Editing a minibinder against Catenibacterium NAD(+) diphosphatase

The target is NAD(+) diphosphatase from Catenibacterium, or possibly one domain of it. The site centres on an exposed beta strand, flanked by helices and loops bearing charged side chains.

Target sequence: MFNSAVSALVLNPKKDKILLIQQYGHKDNILIAGYVKKGKNAKQALFREIKEETGLTISSYEFNDNEYYARTNTYINKYIVVVEDELFHCNEEIDYAKWYDLKDAMNIIKPDSLAQELLRRYLYKREHNLVFTR

Starting binder, 63 residues: DKDEEYAKKILERIKEALKDQEDGKEIVFVAENKKRAKIIEDVMKKNFPDENVEGIKIELLDE

Computed backbone of the complex, before any changes:
């Protein structure tokens, strides 16, 4: 049996900033993420994690893909999320969070992480405005 | 009024979403109630050809 989780690339309404967080005493800048609880699905976890941790309201979302992460035996469901407005608060699980300019985000996000890879792919799509079929 | 302001905001958001749209991918707009869902639907039908918004879906928050 494997775990299920969600990870969310959270964008402000103008889609020029990304929310990055720090948790559990670590100073790495990462994406909002959380495990899918028993009896729930990935969408429910996505909405719960974002609302509970930041108070942000999802305006729209897109399922990006999923990926198996062997280190934790976890299937990670990756989403691109646009929120209603930028005003947020951190709950007790978030040590620090900030909106970063998307142009700076690759230099700020934890290097060599699944989060960085999702960001890299998203930026490539935005820059090239491409459909990756043929 | 409030409904008109919401409709203007949603139109802008749909325009931005279409810039990122990929073939075969769905972008889902979330409505907190049926009235808001209807507003989104009407904005889509009024302002865009059907084929341009085929990948845009509307979902109620409690679903």

All structures and outcomes here are computed predictions, not laboratory measurements. Each trial edits the working design, the best binder so far, and is compared with it.

1. Problem: What does Arg13→Ala/Glu22→Asp do, in the binder's first helix and following loop? Solution: It scores far below the working design, with no reliable placement on the target. Arg13 packs against target Pro13, hydrogen-bonds to target Ser59, and holds target Glu84 by both a salt bridge and a hydrogen bond to its backbone. Alanine cannot supply those polar contacts, though shortening Glu22, which rests against target Lys125, may also matter.

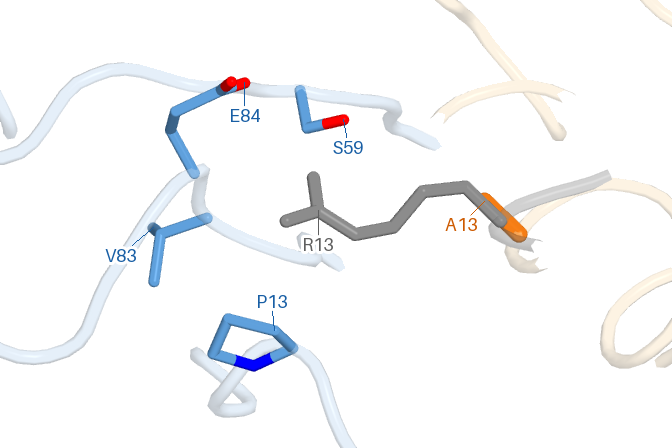
Arg13→Ala overlaid on the earlier pose near target Pro13, Ser59 and Glu84, with the old side chain gray, the new orange and target residues blue. Each close-up shows one of several predicted models, with close polar atoms joined by dashes; the text goes by what most predictions agree on, which may be fewer bonds.

2. Problem: How does Arg13→Tyr/Glu22→Asp fare? Solution: This also scores far below the working design, and its binding mode is uncertain. Tyrosine offers bulk and a hydroxyl but no charge for target Glu84. The repeated loop edit prevents separating the effects.

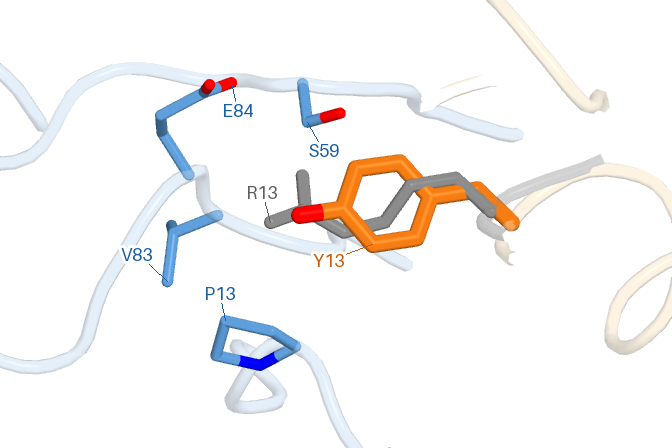
Arg13→Tyr overlaid on the earlier pose beside target Pro13, Ser59 and Glu84.

3. Problem: What follows from Arg13→His/Lys25→Thr? Solution: The score falls far below the working design's, and no dependable complex emerges. Mostly neutral histidine probably gives up the salt bridge to target Glu84, while threonine may be too short for loop residue Lys25's hydrogen bond to the backbone of target Asn64.

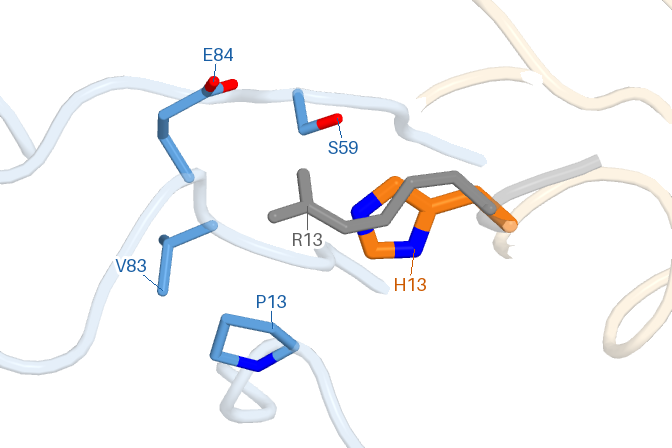
Arg13→His superimposed on the earlier pose near target Pro13, Ser59 and Glu84.

4. Problem: Where does Lys9→Leu/Asp23→Glu land? Solution: It scores below the working design. Leucine removes a salt bridge from the first helix to target Glu84, and loop position 23 makes no lasting contact either way. Binder Arg13 also loses its bridge to that glutamate, and binder Glu16 and Asp20 lose hydrogen bonds to target Lys15 and Tyr122, suggesting a loosened helix.

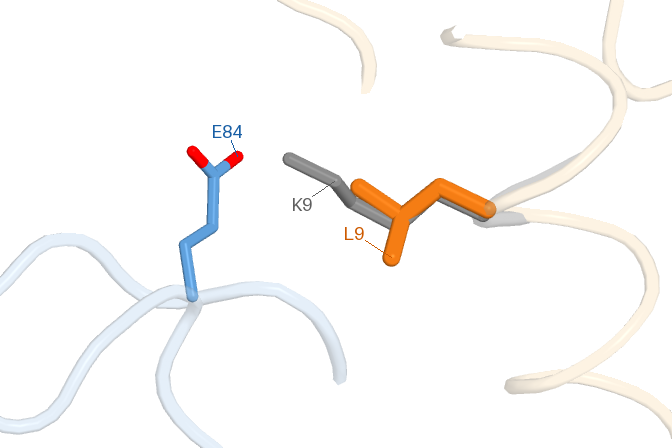
Lys9→Leu beside target Glu84.

5. Problem: What happens with Lys25→Ile/Ile27→Ala? Solution: The pair scores far below the working design and cannot be placed with confidence. Isoleucine's side chain cannot hydrogen-bond to target Asn64, and alanine trims the first-strand side chain that lies against target Glu62. Either loss could be responsible.

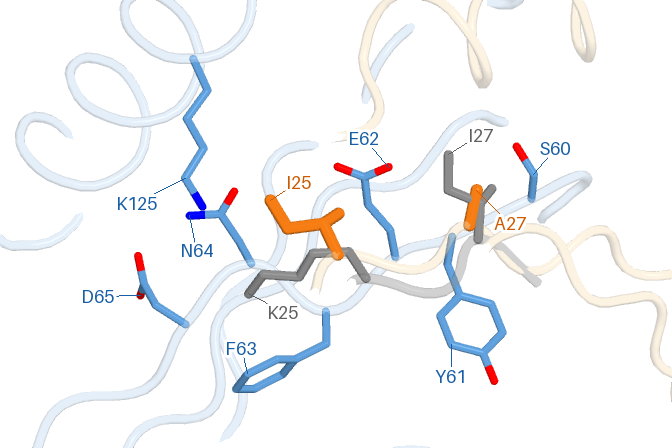
Lys25→Ile/Ile27→Ala near target Tyr61, Glu62 and Asn64.

6. Problem: How does Arg13→Glu/Phe29→Leu compare? Solution: Its score is far below the working design's, with no trustworthy pose. Glutamate would bring a like charge toward target Glu84, and leucine may not reproduce the packing of strand residue Phe29 against target Ser60.

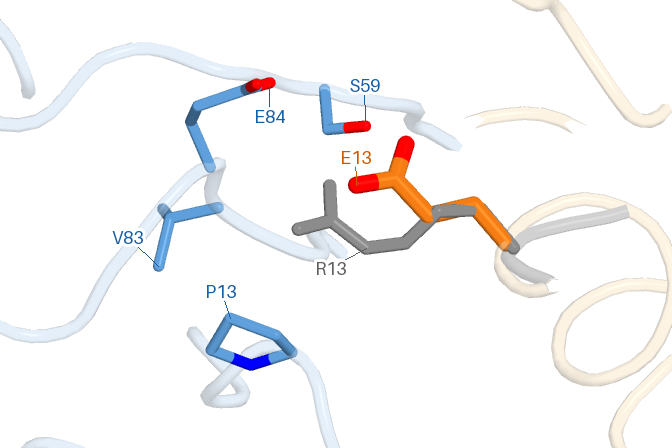
Arg13→Glu overlaid on the earlier pose near target Pro13, Ser59 and Glu84.

7. Problem: What does Ile27→Asn/Phe29→Asn do to the first strand? Solution: The variant scores far below the working design, its placement unresolved. The original hydrophobic side chains cover target Glu62 and Ser60. Asparagine is polar and a poor strand former, so both packing and strand shape may suffer.

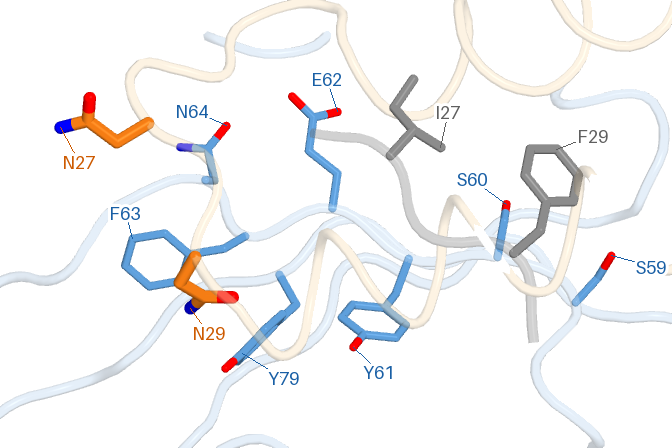
Ile27→Asn/Phe29→Asn superimposed on the earlier pose along target Ser60, Tyr61 and Glu62.

8. Problem: What comes of Asp20→Phe/Glu26→Gln? Solution: It scores far below the working design. Asp20, in the first helix, forms salt bridges with target Lys15 and Arg126 and a hydrogen bond with target Tyr122. Phenylalanine instead leans on target Arg126 and Asn129, while binder Glu16 trades its hydrogen bond to target Lys15 for packing. Loop position 26 only grazes the target either way, making lost charge pairing the likelier cause.

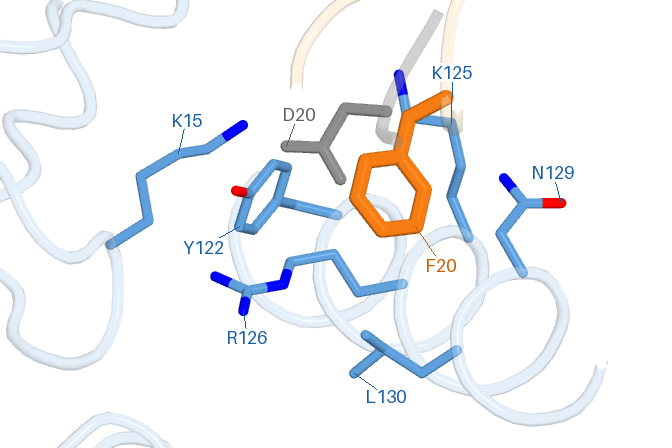
Asp20→Phe among target Lys15, Tyr122, Arg126 and Asn129.

9. Problem: How does Glu26→Asp/Val30→Ile fare? Solution: It scores about level with the working design and is not kept. Like valine, strand residue Ile30 packs against target Phe47 and Tyr61 and shares a backbone hydrogen bond with target Ser59. It adds packing on that serine, but binder Leu61 loses contact with target Phe47, perhaps an even trade. Position 26 stays peripheral.

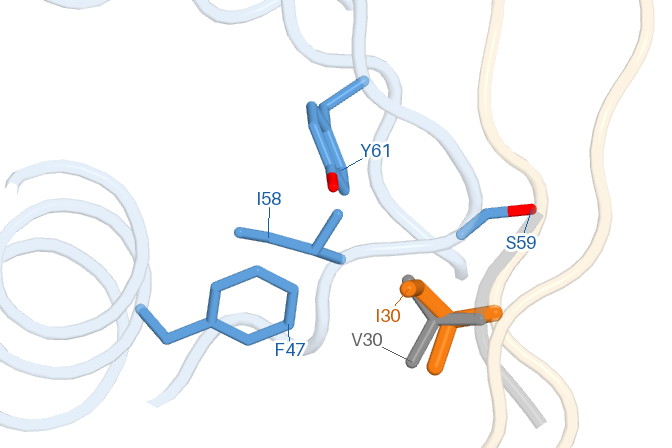
Val30→Ile beside target Phe47, Ser59 and Tyr61.

10. Problem: What is the effect of Asp20→Asn/Phe29→Ile? Solution: The score drops far below the working design's, without a reliable pose. Asparagine keeps aspartate's size but lacks its charge for target Lys15 and Arg126. Losing the aromatic ring against target Ser60 may contribute too.

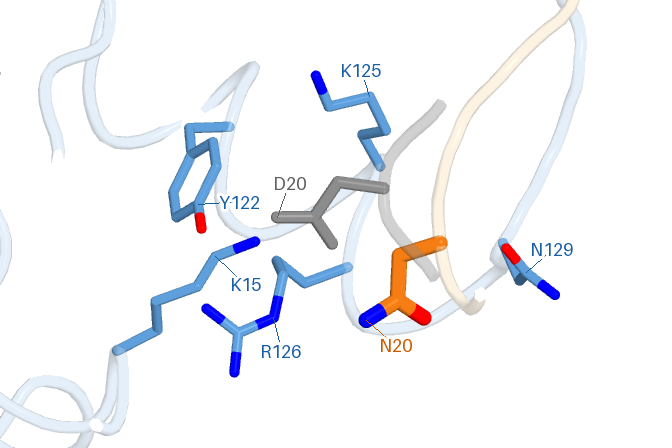
Asp20→Asn overlaid on the earlier pose near target Lys15, Tyr122 and Arg126.

11. Problem: Where does Arg13→Lys/Ile27→Val land? Solution: It scores far below the working design, and its docking is uncertain. Lysine keeps the charge but lacks arginine's branched head, which may be needed to span target Ser59 and Glu84. Valine also offers less bulk against target Glu62.

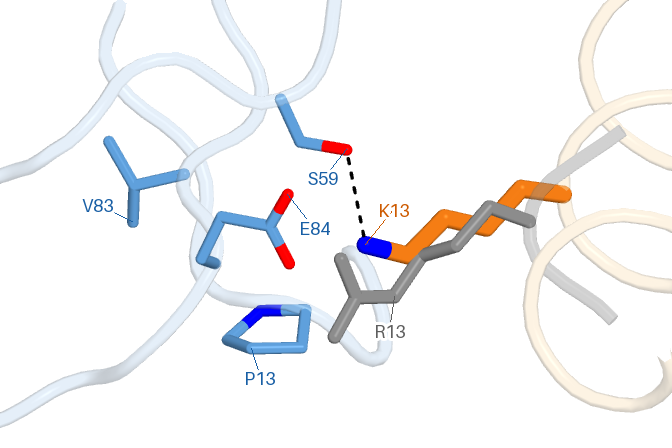
Arg13→Lys near target Pro13, Ser59 and Glu84.

12. Problem: What follows from Ile10→Lys/Arg13→His? Solution: This scores above the working design and replaces it. Ile10 has no lasting target contact, whereas Lys10 hydrogen-bonds to target Ser59 and forms a salt bridge with target Glu84. His13, a helical turn away, keeps the contacts with target Pro13 and Ser59 but not Glu84. Lys10 plausibly takes over arginine's charge pairing, although neither edit is tested alone.

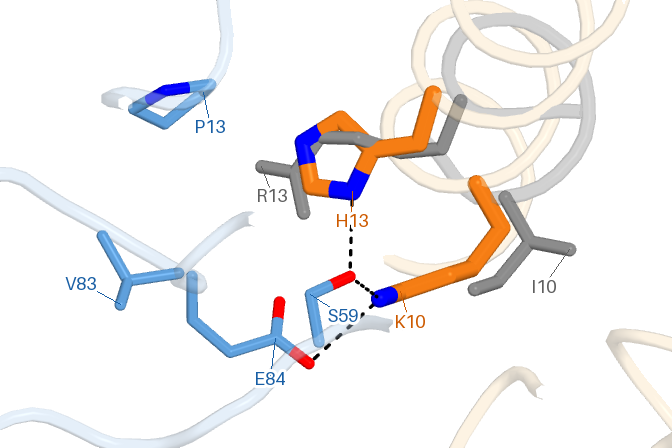
Ile10→Lys/Arg13→His near target Pro13, Ser59 and Glu84.

13. Problem: How does Asp20→Glu/Glu26→Ala compare? Solution: The score roughly matches that of the working design, which stays. Glu20 preserves the salt bridges to target Lys15 and Arg126, suggesting that charge matters more than length, and Ala26 remains marginal. Binder His13 swaps its contacts for a hydrogen bond to target Pro13's backbone, binder Lys9 gains one to target Glu84's backbone, and binder Glu16 loses one to target Lys15.

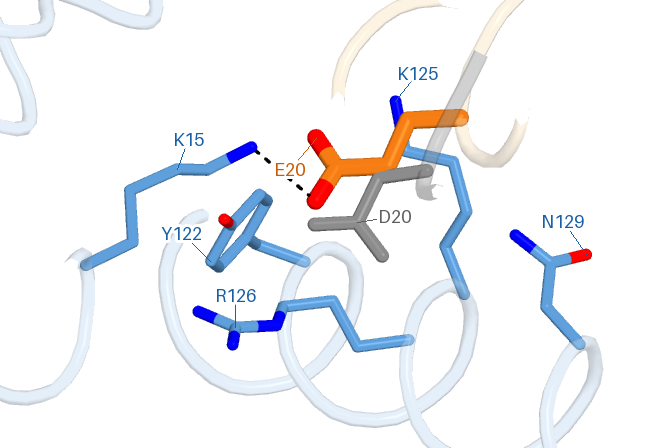
Asp20→Glu among target Lys15, Tyr122 and Arg126.

14. Problem: What happens with Glu22→Met/Val30→Ile? Solution: The pair scores below the working design. There, Glu22 sits near the like-charged target Glu62 but forms a salt bridge with target Lys125. Methionine merely packs against that lysine, which now has binder Lys25's positive charge nearby. Ile30 keeps valine's contacts and appears tolerated in trial 9, so the lost acid is the likelier cause.

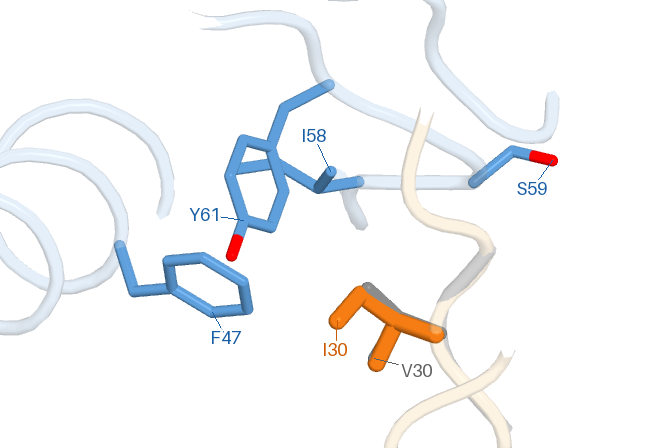
Val30→Ile near target Phe47, Ser59 and Tyr61.

15. Problem: What comes of Gln21→Lys/Met44→Ile? Solution: It scores above the working design, and both edits carry forward. Loop position 21 only brushes target Asn129 before and after, and position 44, in the second helix, has no persistent target contact. The contacts do not explain the gain.

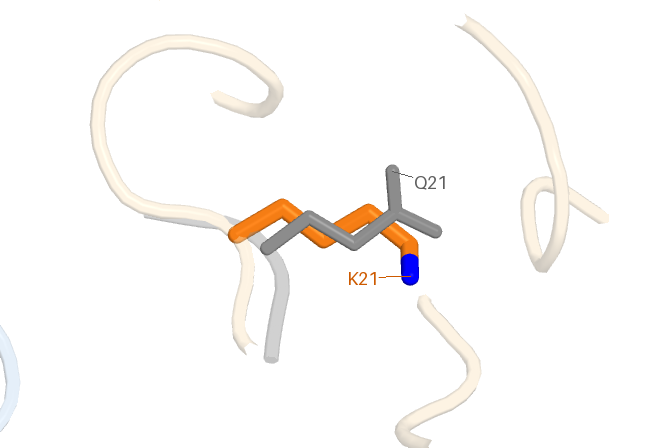
Gln21→Lys, with no target residue close enough to draw.

16. Problem: What does Lys10→Ser/Ala17→Val do in the first helix? Solution: The result scores far below the working design. Serine loses Lys10's bonds to target Ser59 and Glu84, and binder Lys9 loses its salt bridge too. Binder His13 shifts from target Pro13 toward Ser59 and Ser60. Leaving target Glu84 unpaired is probably costly, though Val17, lightly touching target Lys15 and now Ser60, may contribute.

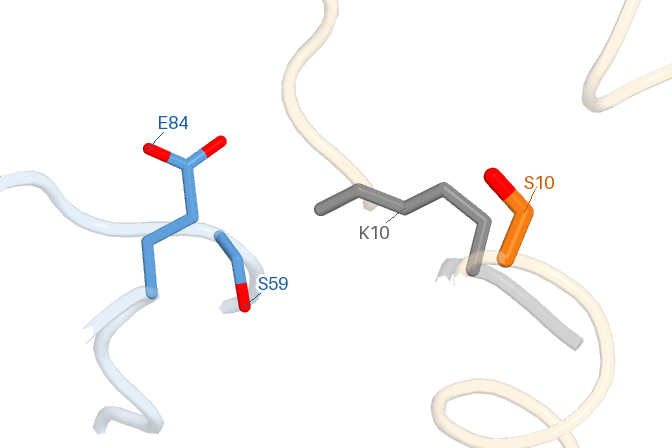
Lys10→Ser beside target Ser59 and Glu84.

The best design comes from trial 15 and carries Ile10→Lys/Arg13→His/Gln21→Lys/Met44→Ile. It scores far above the start, with a confidently predicted interface.

Final sequence: DKDEEYAKKKLEHIKEALKDKEDGKEIVFVAENKKRAKIIEDVIKKNFPDENVEGIKIELLDE

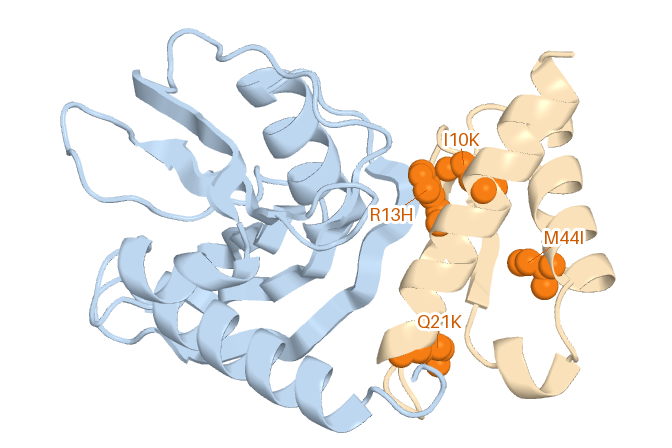
The final complex, with the target pale blue, the binder pale orange and side chains that differ from the start as orange spheres.

The predictions favor a hydrophobic binder strand paired with the target's exposed strand. Binder Val28 and Val30 make backbone hydrogen bonds to target Tyr61 and Ser59, binder Ile27 and Phe29 cover target Glu62 and Ser60, and valine or isoleucine at position 30 meets target Phe47, as does binder Leu61 in the final design.

Around that strand, they favor complementary charges: binder Lys9 and Lys10 toward target Glu84, either acid at position 20 toward target Lys15 and Arg126, and binder Glu59 and Glu63, never edited, toward target Lys43. Binder His13 suits target Pro13 and Ser59 when Lys10 accompanies it, and binder Lys25 reaches target Asn64's backbone.

Because edits come in pairs, individual effects remain inferences. Still, the predictions argue against removing positive charge near target Glu84, neutralizing binder positions 20, 22 or 25, and putting smaller or polar side chains at binder positions 27 and 29.